# A nanobody against a MarR family regulator

A phenylalanine, flanked in sequence by a glutamate and an arginine, marks the binding site on our target, a MarR family transcriptional regulator from Hyphomicrobiales. All structures and outcomes here are computed, and none comes from an assay.

Target sequence: MQEATHESRPVTETAAGPDSHEEKWPLLERPGFLARRLHQIHVSLFSERCAEFRITPLQYSLLSALSELEEADQTRLARAVALDRTTTTGALKRLEIRGLLRRVTSDRDRRSQACRMTPEGEILLRAMEASVRAAHEATVESLSSTEQATLIALLKRAVAAHEDRLASGMPSA

Starting nanobody: QVQLVESGGGLVQPGRSLRLSCAASGYTISGFFMAWYRQAPGKQRELVASITSSGNAFYADSVKGRFTISRDNGKNTVYLQMNSLKPEDTAVYYCNVGAGEYWGQGTQVTVSS

The two are predicted to dock like this:
């Protein structure tokens, strides 16, 4: 089956029978647009459910990544949360000012600085867990549990297929 | 103006108990993350206990099983029950609301034989 390359207005010059119209590709049927909409909805629900902690979704992702990695420099953290270096650096500085992480000299390279979570950061991450889970559940609550599992599996597969493009140094934004 | 006033500190012998209170005014604490911190002389301030708006409590390892954080939203107050006190619990204890937004002036706890 050939690729489904579709332009918004390729129509035949001549109108024919009742069903000869070119199929449209509405914005609401495009995976990239739907992913952006779902992300925007999730950010809104996260802000609502997690307001008491005064932590943005980016800041939460950085703390979660650091908890998993235990010690990581800014480059590794930026890659882990799929964001550019400048945005990541700013968020890490704000987390450091709040005392949720600290800078340490890396044991592997004394010229580089890494980040480690503080005990306060670990406790905050645990305190947020139920609220963050609720925000994710609310994001997909219209789907059955089977549909949610399928959605996650399909998103993982789609993303994994393109990790090598990011690893080749191609700009993502 | 938001004010947090800690009270209940003092000098006690090891093994005794104290109950700290943090009364808020100018601010309703319901719906907010609340915490107790402490700072001993020559040491960095550390988190002692925290409690979510829904009442889930979290503790530093050094105080688990001995300290209990609680909230009474009707009195706009957060408590820290400190049992089995040790000399290493000696510090100024601070109340915090809004994940660092507002701080009290602190209350001294001294545990001395």

Numbering is sequential along each chain, without an antibody scheme. The phenylalanine is the target's F53, between helical E52 and loop residue R54. The target's helical stretch from E120 to A127 forms another part of the site. Every mutation is made in the binder, on the best design so far, called the working design.

## Trial 1: A99V

A99, in CDR3, rests against the target's F53 and makes a backbone hydrogen bond to its R98. Following A99V, the target is predicted to be bound less well than by the starting design. No reliable pose emerges, perhaps because branched valine needs more room than alanine. A99 stays.

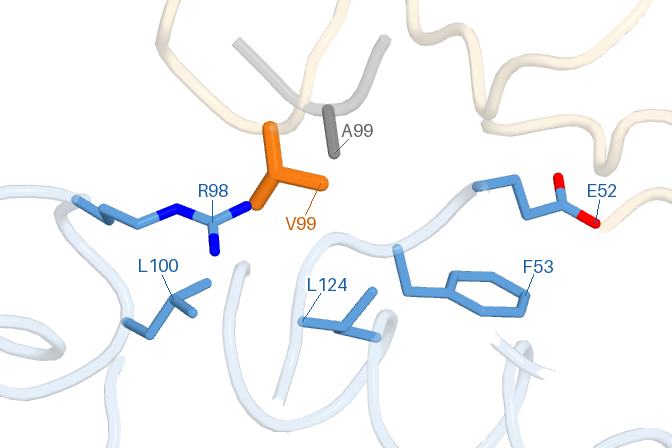
A99V near target F53 and R98, with the old side chain gray, the new one orange and target residues blue. Each close-up shows one of several predicted models, with close polar atoms joined by dashes; the description keeps to bonds found in a majority of the models.

## Trial 2: F33W/F58S/A99S

F33, in CDR1, lies against the target's E52, F53, L124 and A127, with a backbone hydrogen bond to E52. F58, in CDR2, covers target R126 and A127, while A99 meets F53 and R98. With these mutations, predicted binding comes out far weaker. The binder cannot be placed confidently. Enlarging one ring and removing another could each spoil the fit, and the set is dropped.

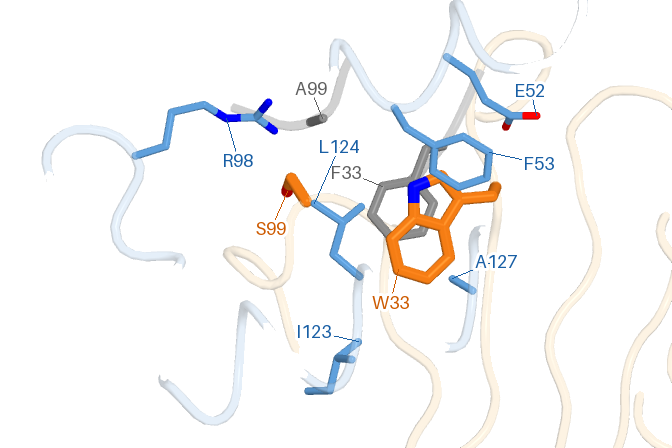
F33W and A99S near target E52, F53, R98 and L124.

## Trial 3: G31N/G98F/A99G

G31, in CDR1, grazes the target's E52. G98, in CDR3, makes a backbone hydrogen bond to target R54, and A99 is as before. Together, the mutations are expected to strengthen the complex, and they enter the working design.

F98 keeps the backbone bond and adds contact with target L100, E120 and L124. N31 still grazes E52, G99 only brushes R54 and E120, and the binder's E101 loses its salt bridge to R54. Burying a ring against leucines plausibly outweighs that loss, although no mutation is isolated here.

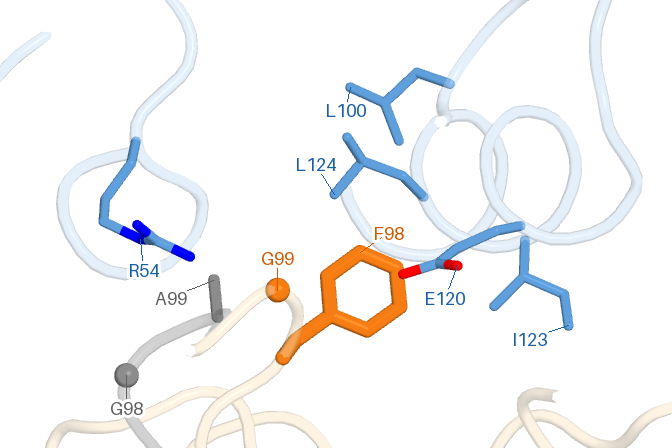
G98F and A99G near target R54, L100, E120 and L124, with the old binder laid onto the new pose.

## Trial 4: F98I

F98 sits against the target's L100, E120 and L124. Following F98I, the target is predicted to be bound far less well than by the working design. The model finds no convincing pose. Isoleucine is also hydrophobic, so its short, branched shape is the likely problem. F98 stays.

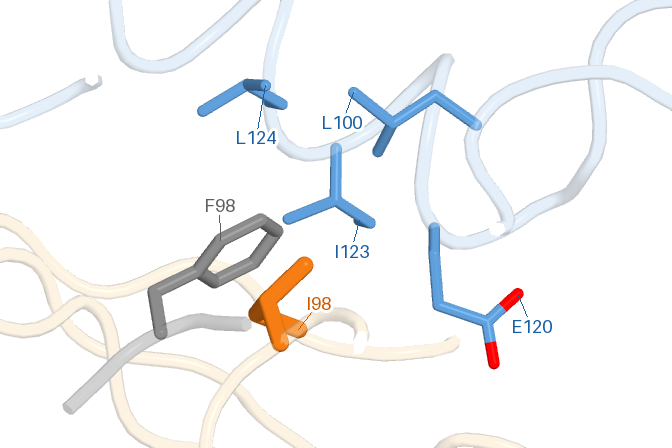
F98I among target L100, E120, I123 and L124.

## Trial 5: S50D/F58R

S50, in CDR2, just reaches the target's I123, and F58 covers its R126 and A127. With S50D/F58R, computed binding comes out much weaker, and no pose is dependable. Aspartate would put a charge beside a hydrophobic residue, and arginine would face another arginine. Either could be costly, and neither is kept.

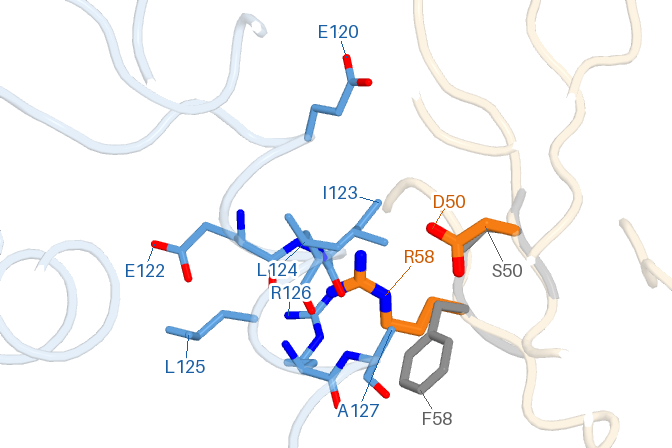
S50D and F58R near target I123, R126 and A127, with the variant laid onto the earlier pose.

## Trial 6: F32V/F33L/G99A

F32, in CDR1, skims the target's E52, F33 spans E52, F53, L124 and A127, and G99 brushes R54 and E120. The combination is expected to weaken the complex greatly.

V32 still skims E52, and A99 makes slight contact with target R98. L33 keeps the backbone bond to E52, but its side chain rests only against F53. That shrunken footprint is the likeliest cause, and the set is discarded.

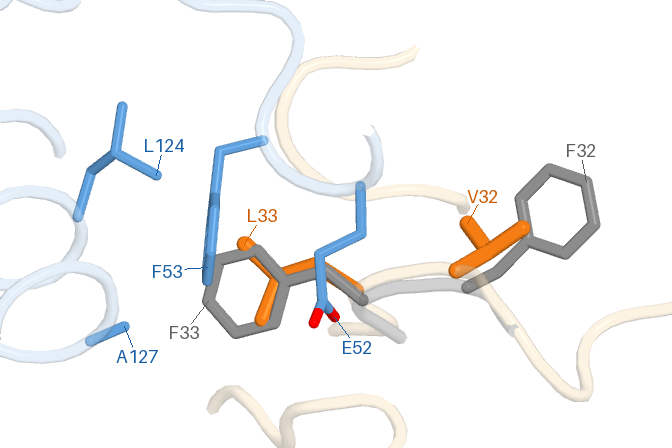
F32V and F33L near target E52, F53, L124 and A127.

## Trial 7: G100S

G100, in CDR3, lightly touches the target's R54. Following G100S, the target is predicted to be bound better, and the mutation is carried forward.

Serine's own contact remains slight, but the binder's framework Y37 now meets target E120 and hydrogen-bonds to it. Serine allows fewer backbone conformations than glycine, so it may settle the loop in a way that helps this pairing.

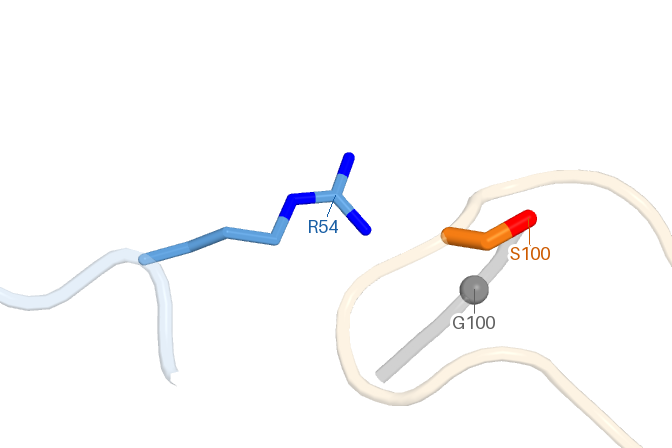
G100S beside target R54.

## Trial 8: F32V/S53R

F32 skims the target's E52, while S53, in CDR2, hydrogen-bonds to E52 through both backbone and side chain. With F32V/S53R, predicted binding comes out stronger, and both mutations join the working design.

R53 keeps the backbone bond, lies along E52 in a salt bridge, and hydrogen-bonds to the backbone of target E48 and R49. V32 remains peripheral, and F33 loses its backbone bond to E52. Arginine's charge and reach probably explain the gain, though it is not tested alone.

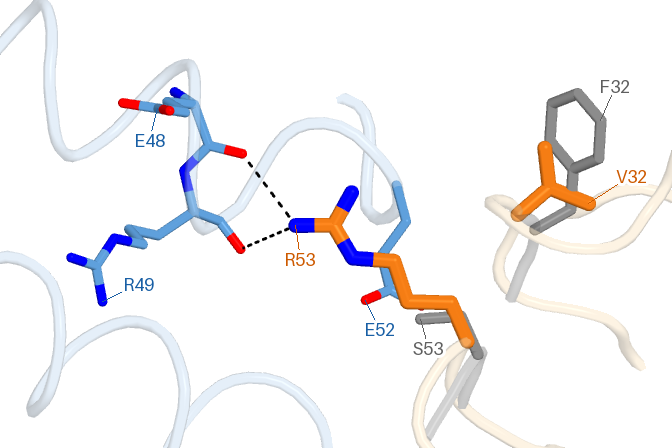
F32V and S53R near target E48, R49 and E52.

## Trial 9: F33L

F33 now rests against the target's E52, F53 and A127. F33L alone is expected to weaken the complex greatly. Leucine touches E52 and F53 and regains the backbone bond to E52, but misses A127. The ring's reach across the site appears to matter more than that bond, so F33 stays.

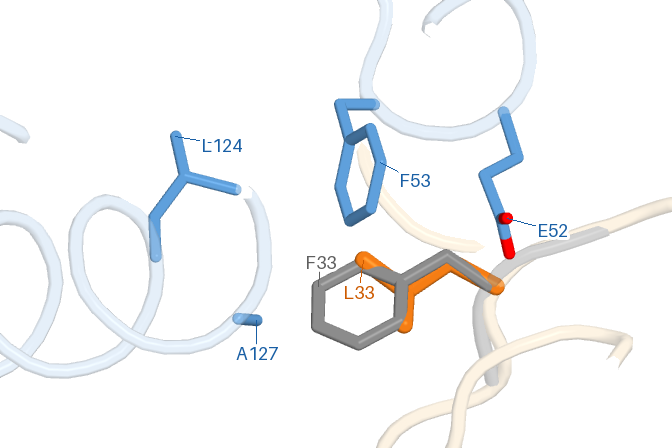
F33L near target E52, F53, L124 and A127.

## Trial 10: N31K/F33Y/F98M

N31 grazes the target's E52, and F33 spans E52, F53 and A127. F98 now contacts E120 and L124, with its backbone bonded to R54. Following these mutations, the target is predicted to be bound far less well. No trustworthy pose results. An added hydroxyl at 33 or a flexible chain at 98 might disturb the packing, but their effects cannot be separated from the lysine's. None is retained.

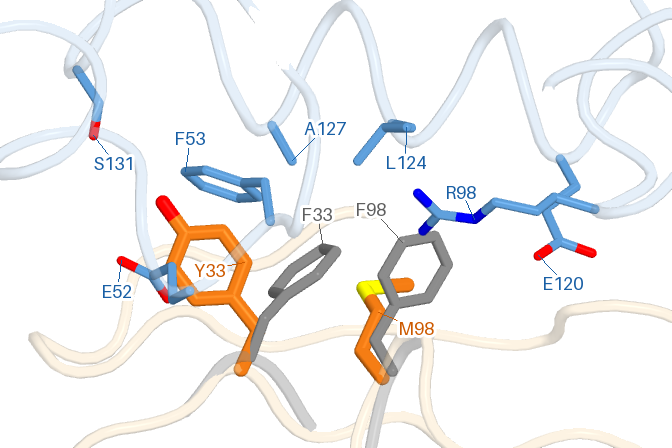
F33Y and F98M near target F53, E120, L124 and A127, with the variant laid onto the earlier pose.

## Trial 11: N56S

N56, in CDR2, has no lasting contact with the target. With N56S, predicted binding comes out about equal to that of the working design. Serine also stays clear of the target, which probably explains why the exchange matters little. N56 remains.

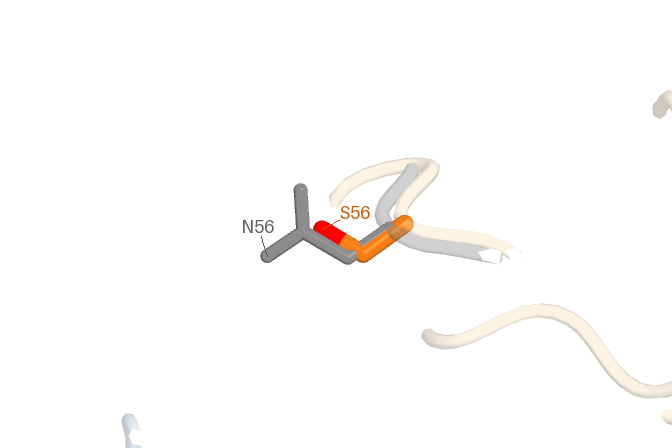
N56S, with no target residue close enough to be drawn.

## Trial 12: F33W/F98Y

F33 meets the target's E52, F53 and A127, and F98 meets its E120 and L124. F33W/F98Y is expected to weaken the complex sharply, and the pose becomes uncertain. Both replacements are aromatic, but each adds bulk and a polar group that a snug site may not accommodate. Both phenylalanines stay.

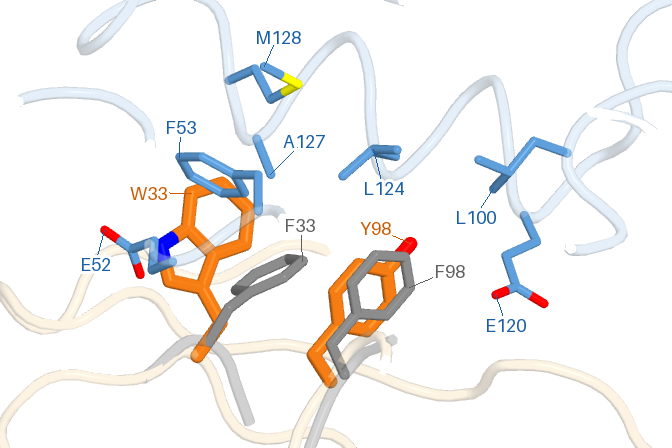
F33W and F98Y near target F53, E120, L124 and A127, with the variant laid onto the earlier pose.

## Trial 13: V97P

V97, in CDR3, makes only glancing contact with the target's R54. Following V97P, the target is predicted to be bound less well.

Proline has no stable target contact. F98 gains contact with target L100, but Y37 loses E120, and the binder's Y59 loses a backbone hydrogen bond to target R126. Proline's constrained backbone may reshape the loop and shift the binder. V97 stays.

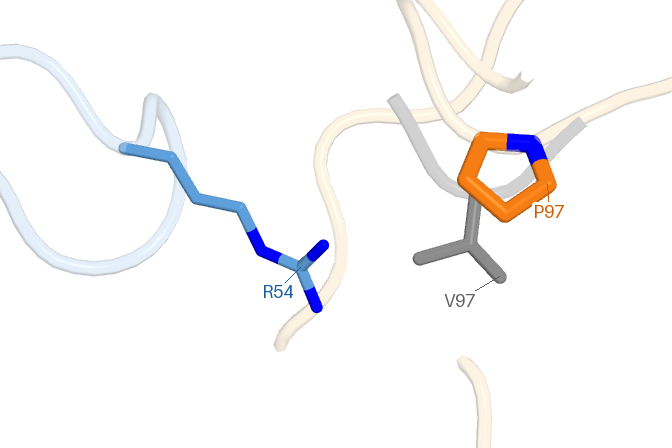
V97P near target R54.

## Trial 14: N31W

N31 grazes the target's E52. With N31W, computed binding comes out far weaker. Tryptophan likewise only grazes E52, and Y59 loses its bond to target R126. These contacts do not readily explain so large a drop. N31 is kept.

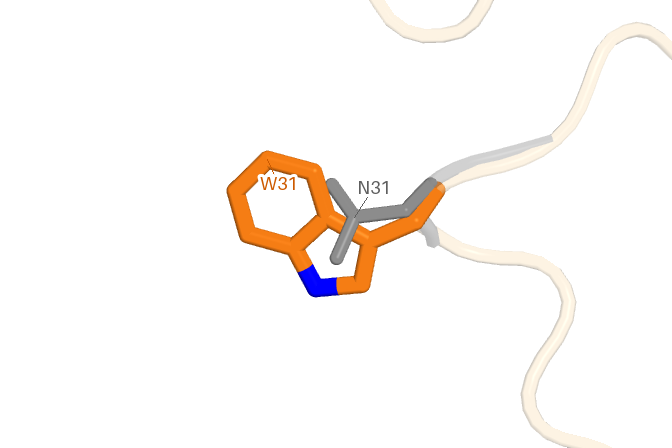
N31W, with no target residue close enough to be drawn.

## Trial 15: G99L

G99 now brushes the target's R54 and R98. G99L is expected to weaken the complex greatly.

Leucine reaches target L100, and F58 gains contact with I123, but the backbone bonds from F98 to R54 and from Y59 to R126 disappear. As with valine, bulk here seems to displace the binder. G99 stays.

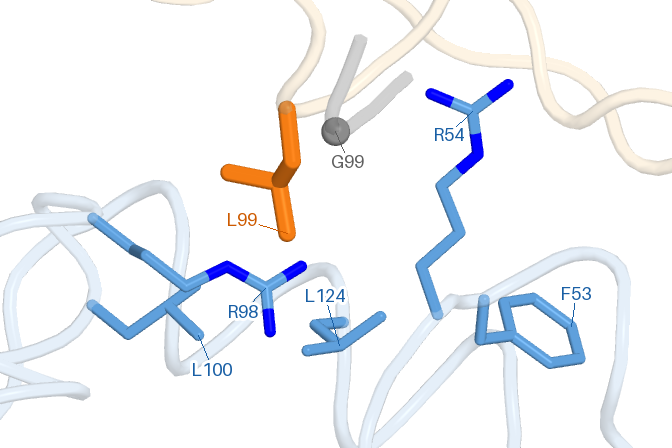
G99L among target F53, R54, R98 and L100.

## Trial 16: F58W

F58 covers the target's R126 and A127. Following F58W, the target is predicted to be bound far less well. No credible pose is found, suggesting that the larger ring system fits poorly against this helix. F58 is retained.

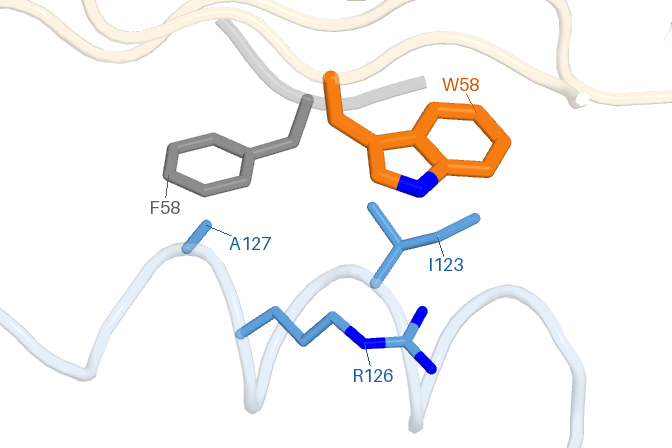
F58W near target I123, R126 and A127.

## Trial 17: R53N/F58I

R53 engages the target's E48, R49 and E52, and F58 covers its R126 and A127. With R53N/F58I, predicted binding comes out much weaker, with no well-defined pose. Short, neutral asparagine cannot form the salt bridge, and isoleucine lacks a flat face. Either may be responsible, and both are dropped.

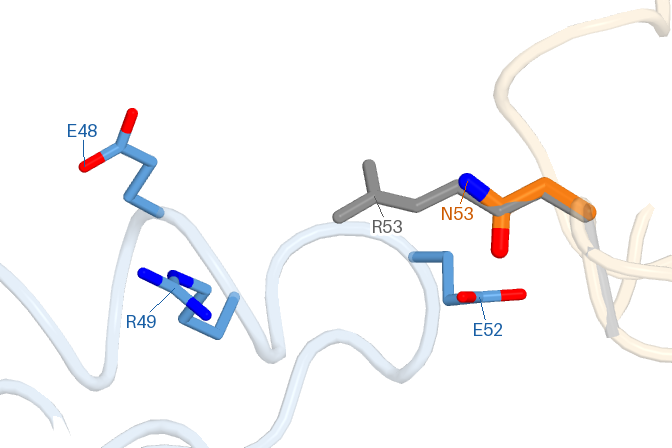
R53N near target E48, R49 and E52, with the variant laid onto the earlier pose.

## The final design

The best design comes from trial 8 and carries G31N/F32V/S53R/G98F/A99G/G100S. Its interface is modelled with confidence, and it is predicted to bind far better than the start.

Final nanobody: QVQLVESGGGLVQPGRSLRLSCAASGYTISNVFMAWYRQAPGKQRELVASITRSGNAFYADSVKGRFTISRDNGKNTVYLQMNSLKPEDTAVYYCNVFGSEYWGQGTQVTVSS

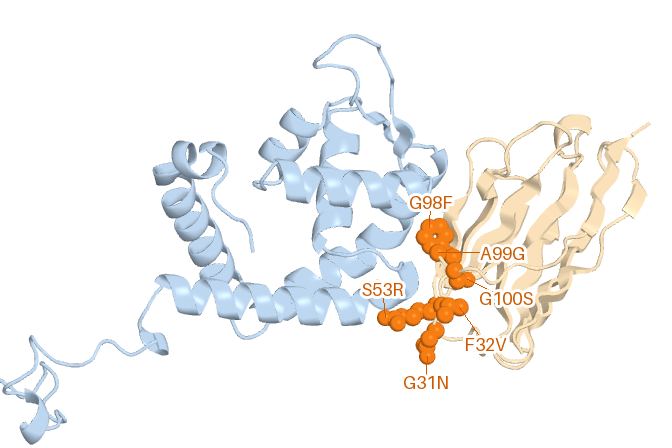
The final complex, with the target pale blue, the binder pale orange and side chains that differ from the start as orange spheres.

## What this target wants

The predictions favor phenylalanine at three binder positions: 33 against the target's E52, F53 and A127, 58 against R126 and A127, and 98 against E120 and L124. Every variant replacing one of them is predicted to bind worse, although only F33L, F58W and F98I isolate the effect.

Around these rings, the predictions favor a long, positive side chain at binder position 53 to meet target E52, with Y37 bonded to E120 and backbone bonds from F98 to R54 and Y59 to R126. The binder's L47 adds contact with target E120 and I123, and T52 with F53.

In CDR3, the favored design has glycine at 99 and serine at 100. The predictions argue against bulk at 99, proline at 97 and tryptophan at 31, even though these positions scarcely touch the target in the final design.